# Editing a nanobody against a TonB C-terminal domain

The target is a TonB C-terminal domain-containing protein from Weeksellaceae.

Target sequence: MKKIYPLLFVFLGLFVSAQETPVKTDSIYTMVEENAEFPGGIIEFRKAITNGFDASKIRGSGSLSCEATFVIDREGKISDIQYTGNASLGKEIVRTLSTIKTRWRPAKINGEPVKFMFRFPITMNFQ

Starting nanobody, numbered sequentially along the chain: EVQLVESGGGVVQPGGSLRLSCVASRIDVRYFDMAWYRQTPGNQRDWLATILFLGFKSYADSVKGRFTVSRDNAKNTVYLQMNSLRPEDTALYYCRDELYQYWGQGTLVTVSS

Predicted structure:
């Protein structure tokens, strides 16, 4: 006589969702599922920068460009603020960003907060 | 929704000057990157100048030294001052907000002798 119990266990094993790769909490990601966001969005971030930015410190002529980068951690704090490009513009952007204490909403992968590298370009490339 | 209205176009002789205006609604130009483009028949729109939300300016090589972008935050308006105009500057001129990518309707500039 065949046992009826094996059929029940087979069906219980078939409803398994795909296991997602665990998020590494010490890694800094550049691609995520949910982006980091400043409270109120990009316009509120630009307002915060504008309020802190001292244009009188900028030196140079012609086209000025820089790109600031920083890490938004799992608690929404920023750190590791760096720049490339024009030095006087970049130094002032770094100073301004360091004064903004507002917590970001952190980036997420699979619903888990992750460290994210944010890029903030300040000028337009042109020809 | 964002609305941009250009004005100040017209007919001018070579070597002349014009100032274009772009009045914005539903955005505050203080916090936006605003740009000017132009288009001739049968061609794509060419980028000319941008004023960034921090007030920094950039220009295409073809207009650098002749055109100046600026803004008046109290009037919510962006300007393009065009000097030393050439027949090649004849085009339909547009302003654009670079964040939401809305266009104005354009203003016609004709440079002819």
């Amino acid at each position: 006589m065949k046992k009826i119990y094996p059929l029940l266990f087979v069906f219980l094993g078939l409803f398994v969702s795909a296991q997602e790769t665990p998020v590494k909490t010490d890694s800094i990601y550049t691609m995520v599922e949910e982006n980091a966001e400043f409270p109120g969005g990009i316009i509120e971030f630009r307002k915060a920068i504008t309020n802190g930015f001292d244009a009188s410190k900028i030196r140079g002529s012609g086209s000025l460009s820089c790109e600031a980068t920083f890490v938004i951690d799992r608690e929404g704090k920023i750190s590791d603020i760096q720049y490339t490009g024009n030095a006087s513009l970049g130094k002032e952007i770094v100073r301004t960003l360091s004064t903004i204490k507002t917590r970001w909403r952190p980036a997420k992968i699979n619903g888990e907060p992750v460290k994210f590298m944010f890029r903030f370009p300040i000028t337009m490339n042109f020809q | 929704e964002v609305q941009l209205v250009e004005s100040g176009g017209g007919v001018v002789q070579p070597g002349g000057s014009l100032r274009l205006s772009c009045v914005a609604s539903r955005i505050d130009v203080r916090y936006f990157d605003m740009a000017w483009y132009r288009q001739t028949p049968g061609n794509q729109r060419d980028w000319l100048a941008t004023i960034l939300f921090l007030g920094f300016k950039s220009y295409a090589d073809s207009v650098k030294g002749r055109f100046t972008v600026s803004r008046d935050n109290a009037k919510n308006t962006v300007y393009l001052q065009m000097n030393s105009l050439r027949p090649e500057d004849t085009a339909l001129y547009y302003c654009r907000d670079e964040l939401y990518q809305y266009w104005g309707q354009g203003t016609l500039v004709t440079v002819s002798s």

All structures and outcomes here were computed, by comparing predicted interfaces, rather than measured.

## 1. F53M

The CDR2 edit F53M ranked far lower than the starting design. The binder's F53 had rested against the target's R46, I49 and F120, whereas the mutant could not be placed reliably on the target. Methionine is hydrophobic but flexible, and probably could not stand in for a broad, rigid ring.

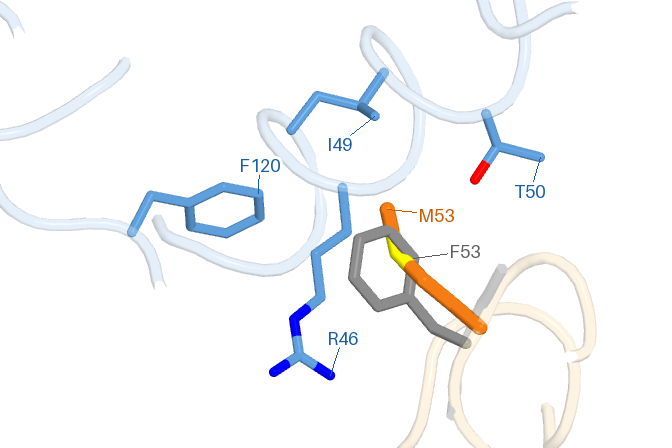
F53M laid onto the earlier pose, with the old side chain in gray, the new one in orange and target residues R46, I49, T50 and F120 in blue. Dashes in these pictures mark polar contacts in a single prediction; a bond that most other predictions lack is treated as absent in the text.

## 2. F53V

With F53V, in CDR2, the modelled interaction became much weaker. No dependable pose emerged. Valine is short and branches close to the backbone, so it was unlikely to span the target's R46, I49 and F120 as phenylalanine had.

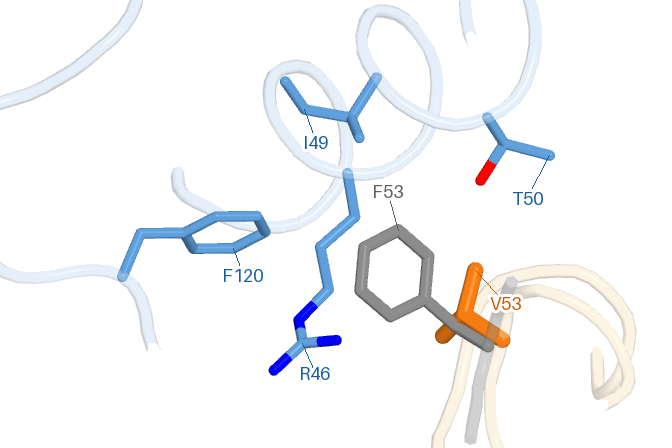
F53V with target residues R46, I49, T50 and F120.

## 3. L54R

L54R, also in CDR2, was expected to reduce affinity sharply. Leucine had lain against I49, T50 and F53 of the target, and with arginine the binder's position became uncertain. A long, charged side chain plausibly suited this largely nonpolar patch poorly.

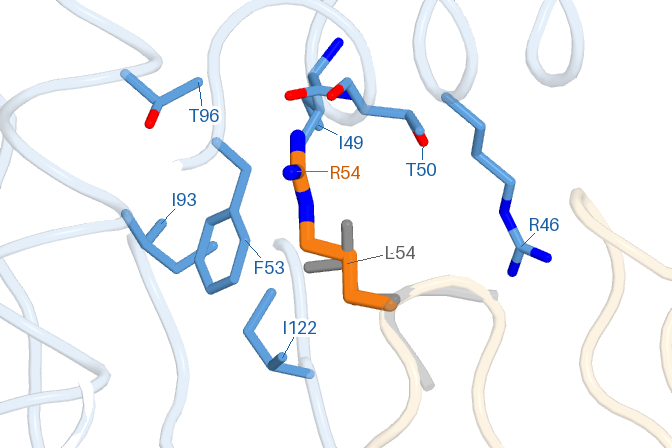
L54R laid onto the earlier pose, with target residues including R46, I49, T50 and F53.

## 4. D33M

The CDR1 edit D33M made binding far less likely, by the model. D33 had formed a salt bridge with the target's R46, which uncharged methionine cannot do. Losing that pairing may explain why the mutant had no trustworthy pose.

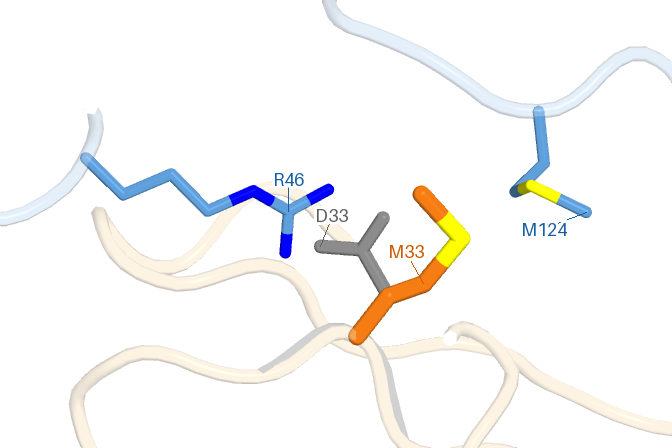
D33M laid onto the earlier pose, with target residues R46 and M124.

## 5. D33I

D33I, at the same CDR1 position, ranked far below the current lead, still the starting design. The complex was again unresolved. Isoleucine differs from methionine in shape but likewise offers the target's R46 no negative charge, suggesting that hydrophobic bulk was no substitute for the salt bridge.

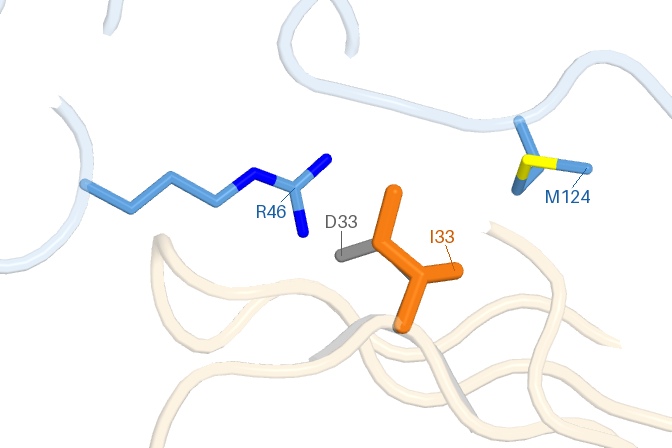
D33I laid onto the earlier pose, with target residues R46 and M124.

## 6. Y59M and L99F

Combining Y59M in CDR2 with L99F in CDR3 greatly weakened the modelled interaction. Y59 had made no consistent contact, while L99 had nestled against the target's I42 and I43. A larger ring might have crowded those isoleucines, but the mutant's pose was unreliable and the effects of the two edits could not be separated.

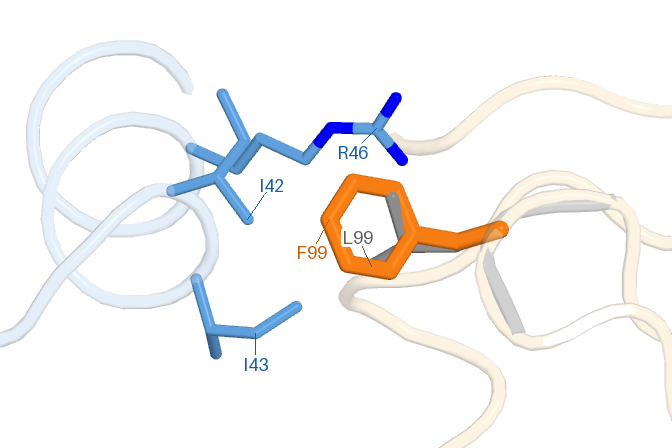
L99F laid onto the earlier pose, with target residues I42, I43 and R46.

## 7. F56I

F56I, in CDR2, left predicted affinity about unchanged. Phenylalanine had touched the target's F53, I58 and L89, whereas isoleucine lay along the strand residues I122, T123 and M124. One largely hydrophobic set of contacts apparently compensated for the other, so an aromatic ring seemed dispensable here. The edit was not kept.

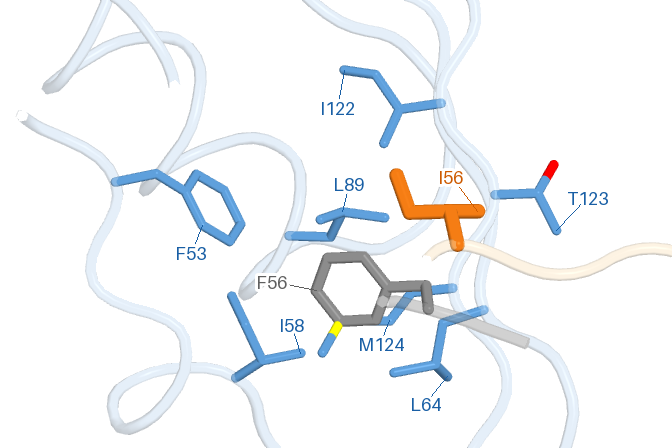
F56I with target residues including F53, I58, L89, I122, T123 and M124.

## 8. Y31G

The CDR1 edit Y31G ranked much lower than the current lead. Y31 had leaned on the target's K47 and T50 and made a backbone hydrogen bond to R46. Glycine removes the side chain and loosens the backbone, and either effect could account for the model's inability to settle on a pose.

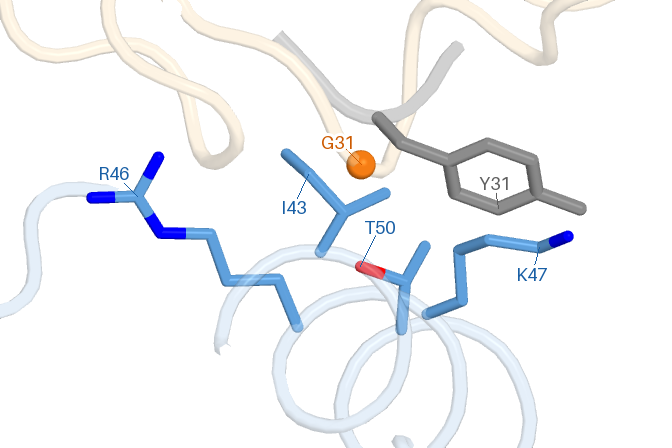
Y31G with target residues I43, R46, K47 and T50.

## 9. D33P

For D33P, in CDR1, a large drop in affinity was predicted. The mutant could not be positioned with confidence. Proline restricts the backbone, but the simpler inference was the one shared with methionine and isoleucine: none could form a salt bridge with the target's R46.

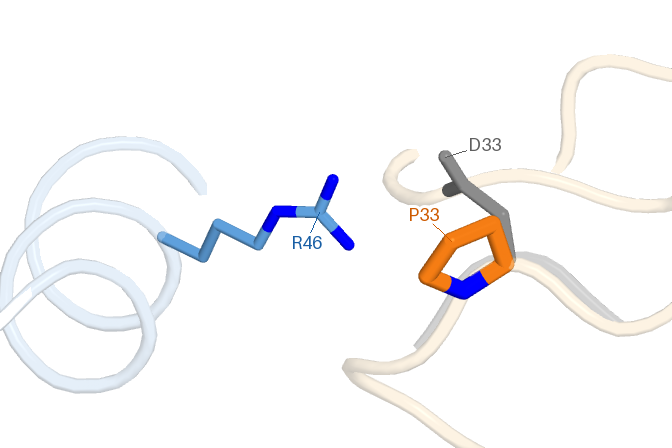
D33P laid onto the earlier pose, with target residue R46.

## 10. Y31W and F53D

The mutant carrying Y31W in CDR1 and F53D in CDR2 was far less likely to bind, by the model. Its pose was uncertain. Tryptophan added bulk where tyrosine had met the target's K47 and T50, and aspartate put a charge where a ring had met R46, I49 and F120. The earlier sensitivity of binder position 53 made F53D a suspect, but neither edit was tested alone.

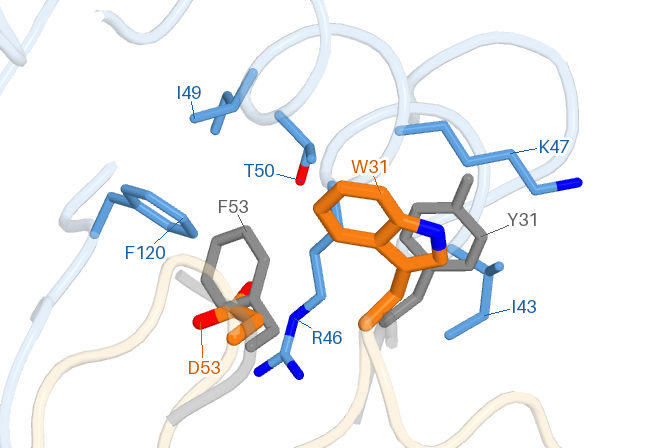
Y31W and F53D laid onto the earlier pose, with target residues I43, R46, K47, I49, T50 and F120.

## 11. F53L

The CDR2 edit F53L ranked lower than the current lead. The loss was smaller than with methionine or valine, though no reliable pose resulted here either. Leucine may have mimicked part of the ring's bulk against the target's R46, I49 and F120, but it lacks the flat aromatic face that can lie against arginine or another ring.

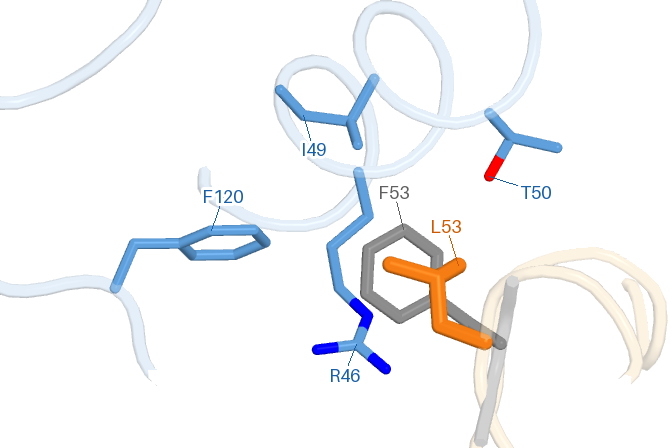
F53L with target residues R46, I49, T50 and F120.

## 12. Y59F

Y59F, in CDR2, ranked about level with the current lead. Tyrosine had no lasting contact with the target, and phenylalanine only grazed its F126. The missing hydroxyl seemed to matter little, and the starting design remained the lead.

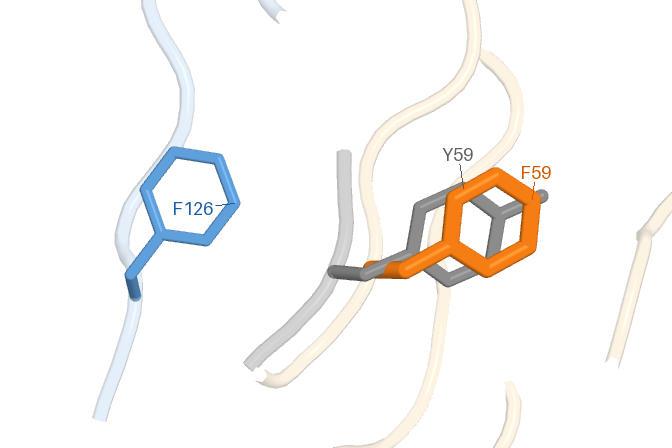
Y59F with target residue F126.

## 13. F32H and L52V

Together, F32H in CDR1 and L52V in CDR2 were expected to enhance affinity. Histidine kept the contact with the target's I43, using a smaller, more polar ring. Valine gave up leucine's contact with the target's M124 and only brushed T123, while the binder's L99 gained a contact with R46. Smaller side chains may have let the loops settle differently, although neither edit could be credited individually. Both were carried forward in the new lead.

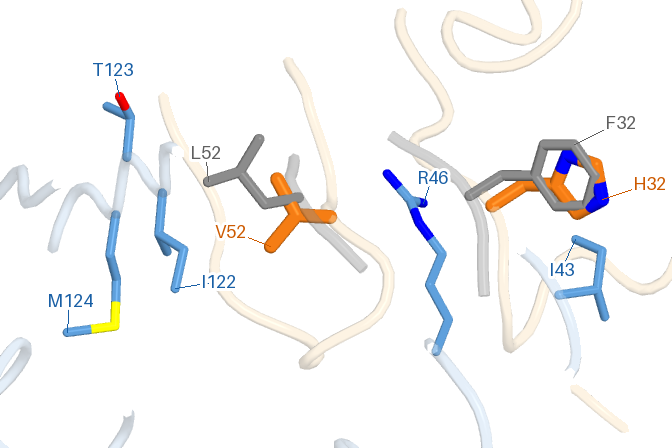
F32H and L52V with target residues I43, R46, I122, T123 and M124.

## 14. L54F

With the CDR2 edit L54F, the modelled interaction got weaker. The ring retained contacts with the target's I49 and F53 but traded T50 for I122. The binder's F56 left the target's F53 and gained T123, and its L99 exchanged R46 for I43. The extra bulk seemed to disturb the surrounding fit, and leucine was retained.

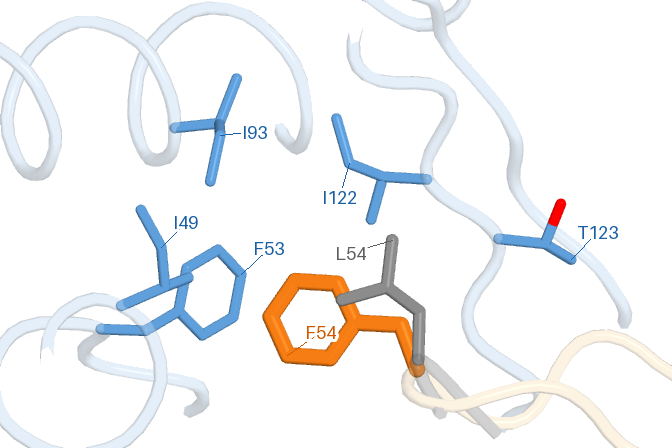
L54F with the old binder laid onto the new pose, showing target residues I49, F53, I93, I122 and T123.

## 15. Y59V

Y59V, in CDR2, made no appreciable difference to the ranking. Unlike tyrosine, valine rested against the target's last residue, Q127, as did the binder's framework residue K64. Contacts at a chain end, which is often mobile, may be worth little. The edit was not adopted.

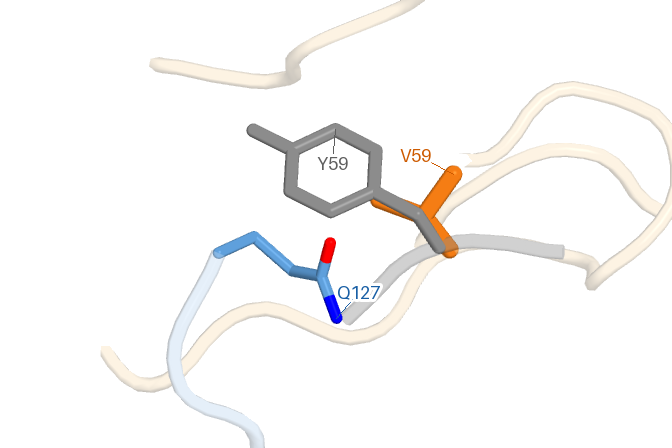
Y59V with target residue Q127.

## 16. V52D

The CDR2 edit V52D made binding more likely, by the model. Aspartate, like valine, only skimmed the target's T123. Elsewhere, the binder's F56 gained a contact with the target's I122, while Y31 lost T50 and L54 lost I49. These exchanges did not clearly explain the gain, though position 52 evidently did not need to be hydrophobic. This mutant became the current lead.

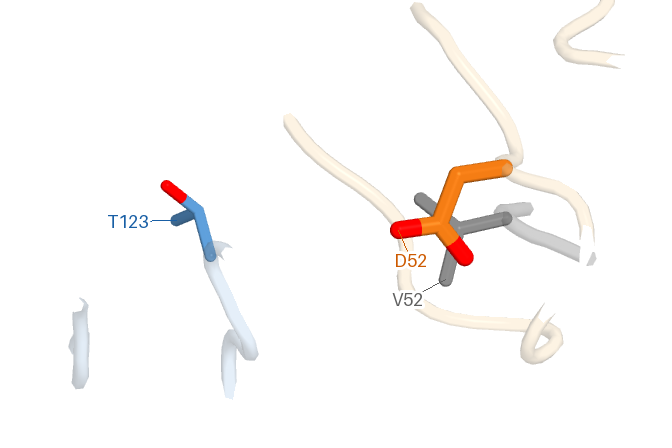
V52D with target residue T123.

## 17. F56L

F56L, in CDR2, ranked far higher than the current lead. Phenylalanine had by now been touching the target's F53, I122, T123 and M124, and leucine kept only F53 and M124. However, the hydrogen bond from the backbone of the binder's K57 to the target's N125 gave way to one between both backbones. The binder's Y59 added a backbone hydrogen bond to N125, and Y31 regained the target's T50.

The smaller side chain probably let CDR2 line up with the target's strand while preserving a hydrophobic anchor. Isoleucine had brought no such gain, but it branches differently and was tried in the starting design. F56L was carried forward.

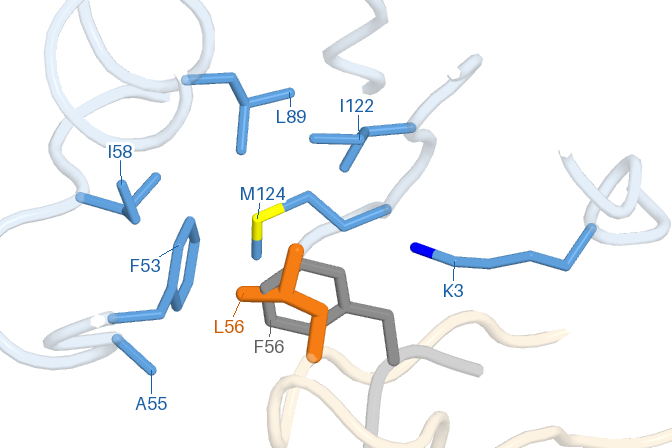
F56L with target residues including F53, A55, I58, L89, I122 and M124.

## 18. L56N and E98L

L56N in CDR2, paired with E98L in CDR3, was expected to reduce affinity greatly. Asparagine hydrogen-bonded to the target's backbone at T123 and N125 and still touched M124, but lost the target's F53. The pose shifted: the binder's K57 reverted to its earlier kind of bond with N125, Y59 lost its bond there, and L54 left the target's I122.

The new polar contacts apparently could not make up for the lost anchor and backbone pairing. Position 98 had no consistent target contact before or after, but an indirect effect of E98L could not be excluded. Neither edit was kept.

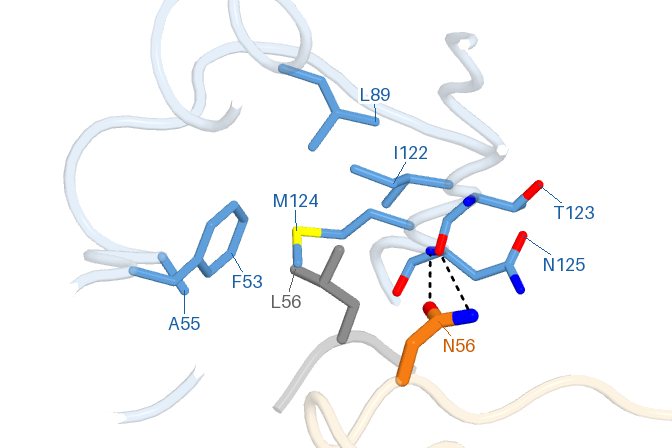
L56N with target residues including F53, I122, T123, M124 and N125.

## The final design

The best design overall was mutant 17, which differed from the start by F32H, L52D and F56L. It ranked far higher than the starting nanobody, and its interface was predicted with confidence.

Final sequence: EVQLVESGGGVVQPGGSLRLSCVASRIDVRYHDMAWYRQTPGNQRDWLATIDFLGLKSYADSVKGRFTVSRDNAKNTVYLQMNSLRPEDTALYYCRDELYQYWGQGTLVTVSS

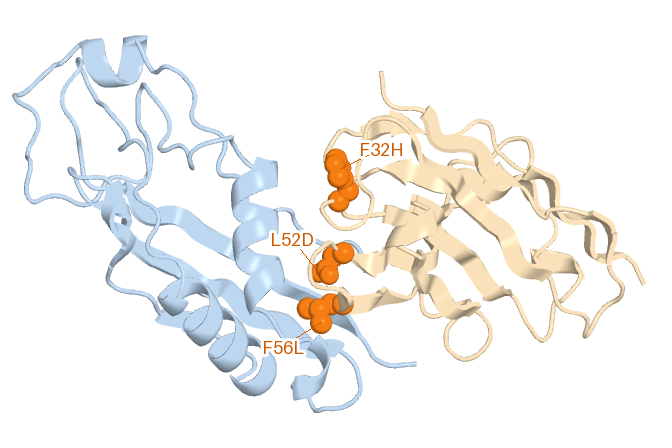
The final complex, with the target in pale blue, the binder in pale orange and the side chains that differ from the start as orange spheres.

## What this target wants from a binder

Along the target's helix from I42 to T50, the predictions favored a charge pair flanked by close packing. The binder's D33 supplied the salt bridge to R46, and its F53 laid an aromatic ring against R46, I49, T50 and F120. The binder's Y31 covered I43, K47 and T50, with H32 on I43 and L99 on I42 and R46.

Toward the target's C-terminal strand, they favored medium-sized hydrophobic side chains. Leucines at binder positions 54 and 56 shared the target's F53 and reached I122 and M124, respectively. This arrangement came with backbone hydrogen bonds from the binder's K57 and Y59 to N125, and with framework contacts from K64 to N125 and from G65, F67 and T68 to Q127. Aspartate was preferred to valine at binder position 52, for unclear reasons, while position 59 tolerated phenylalanine or valine in earlier leads.

The predictions argued against removing the binder's charge at 33, its ring at 53 or its side chain at 31, and against arginine or phenylalanine at 54. A polar residue at 56 also looked unfavorable, although it was tried only alongside another edit.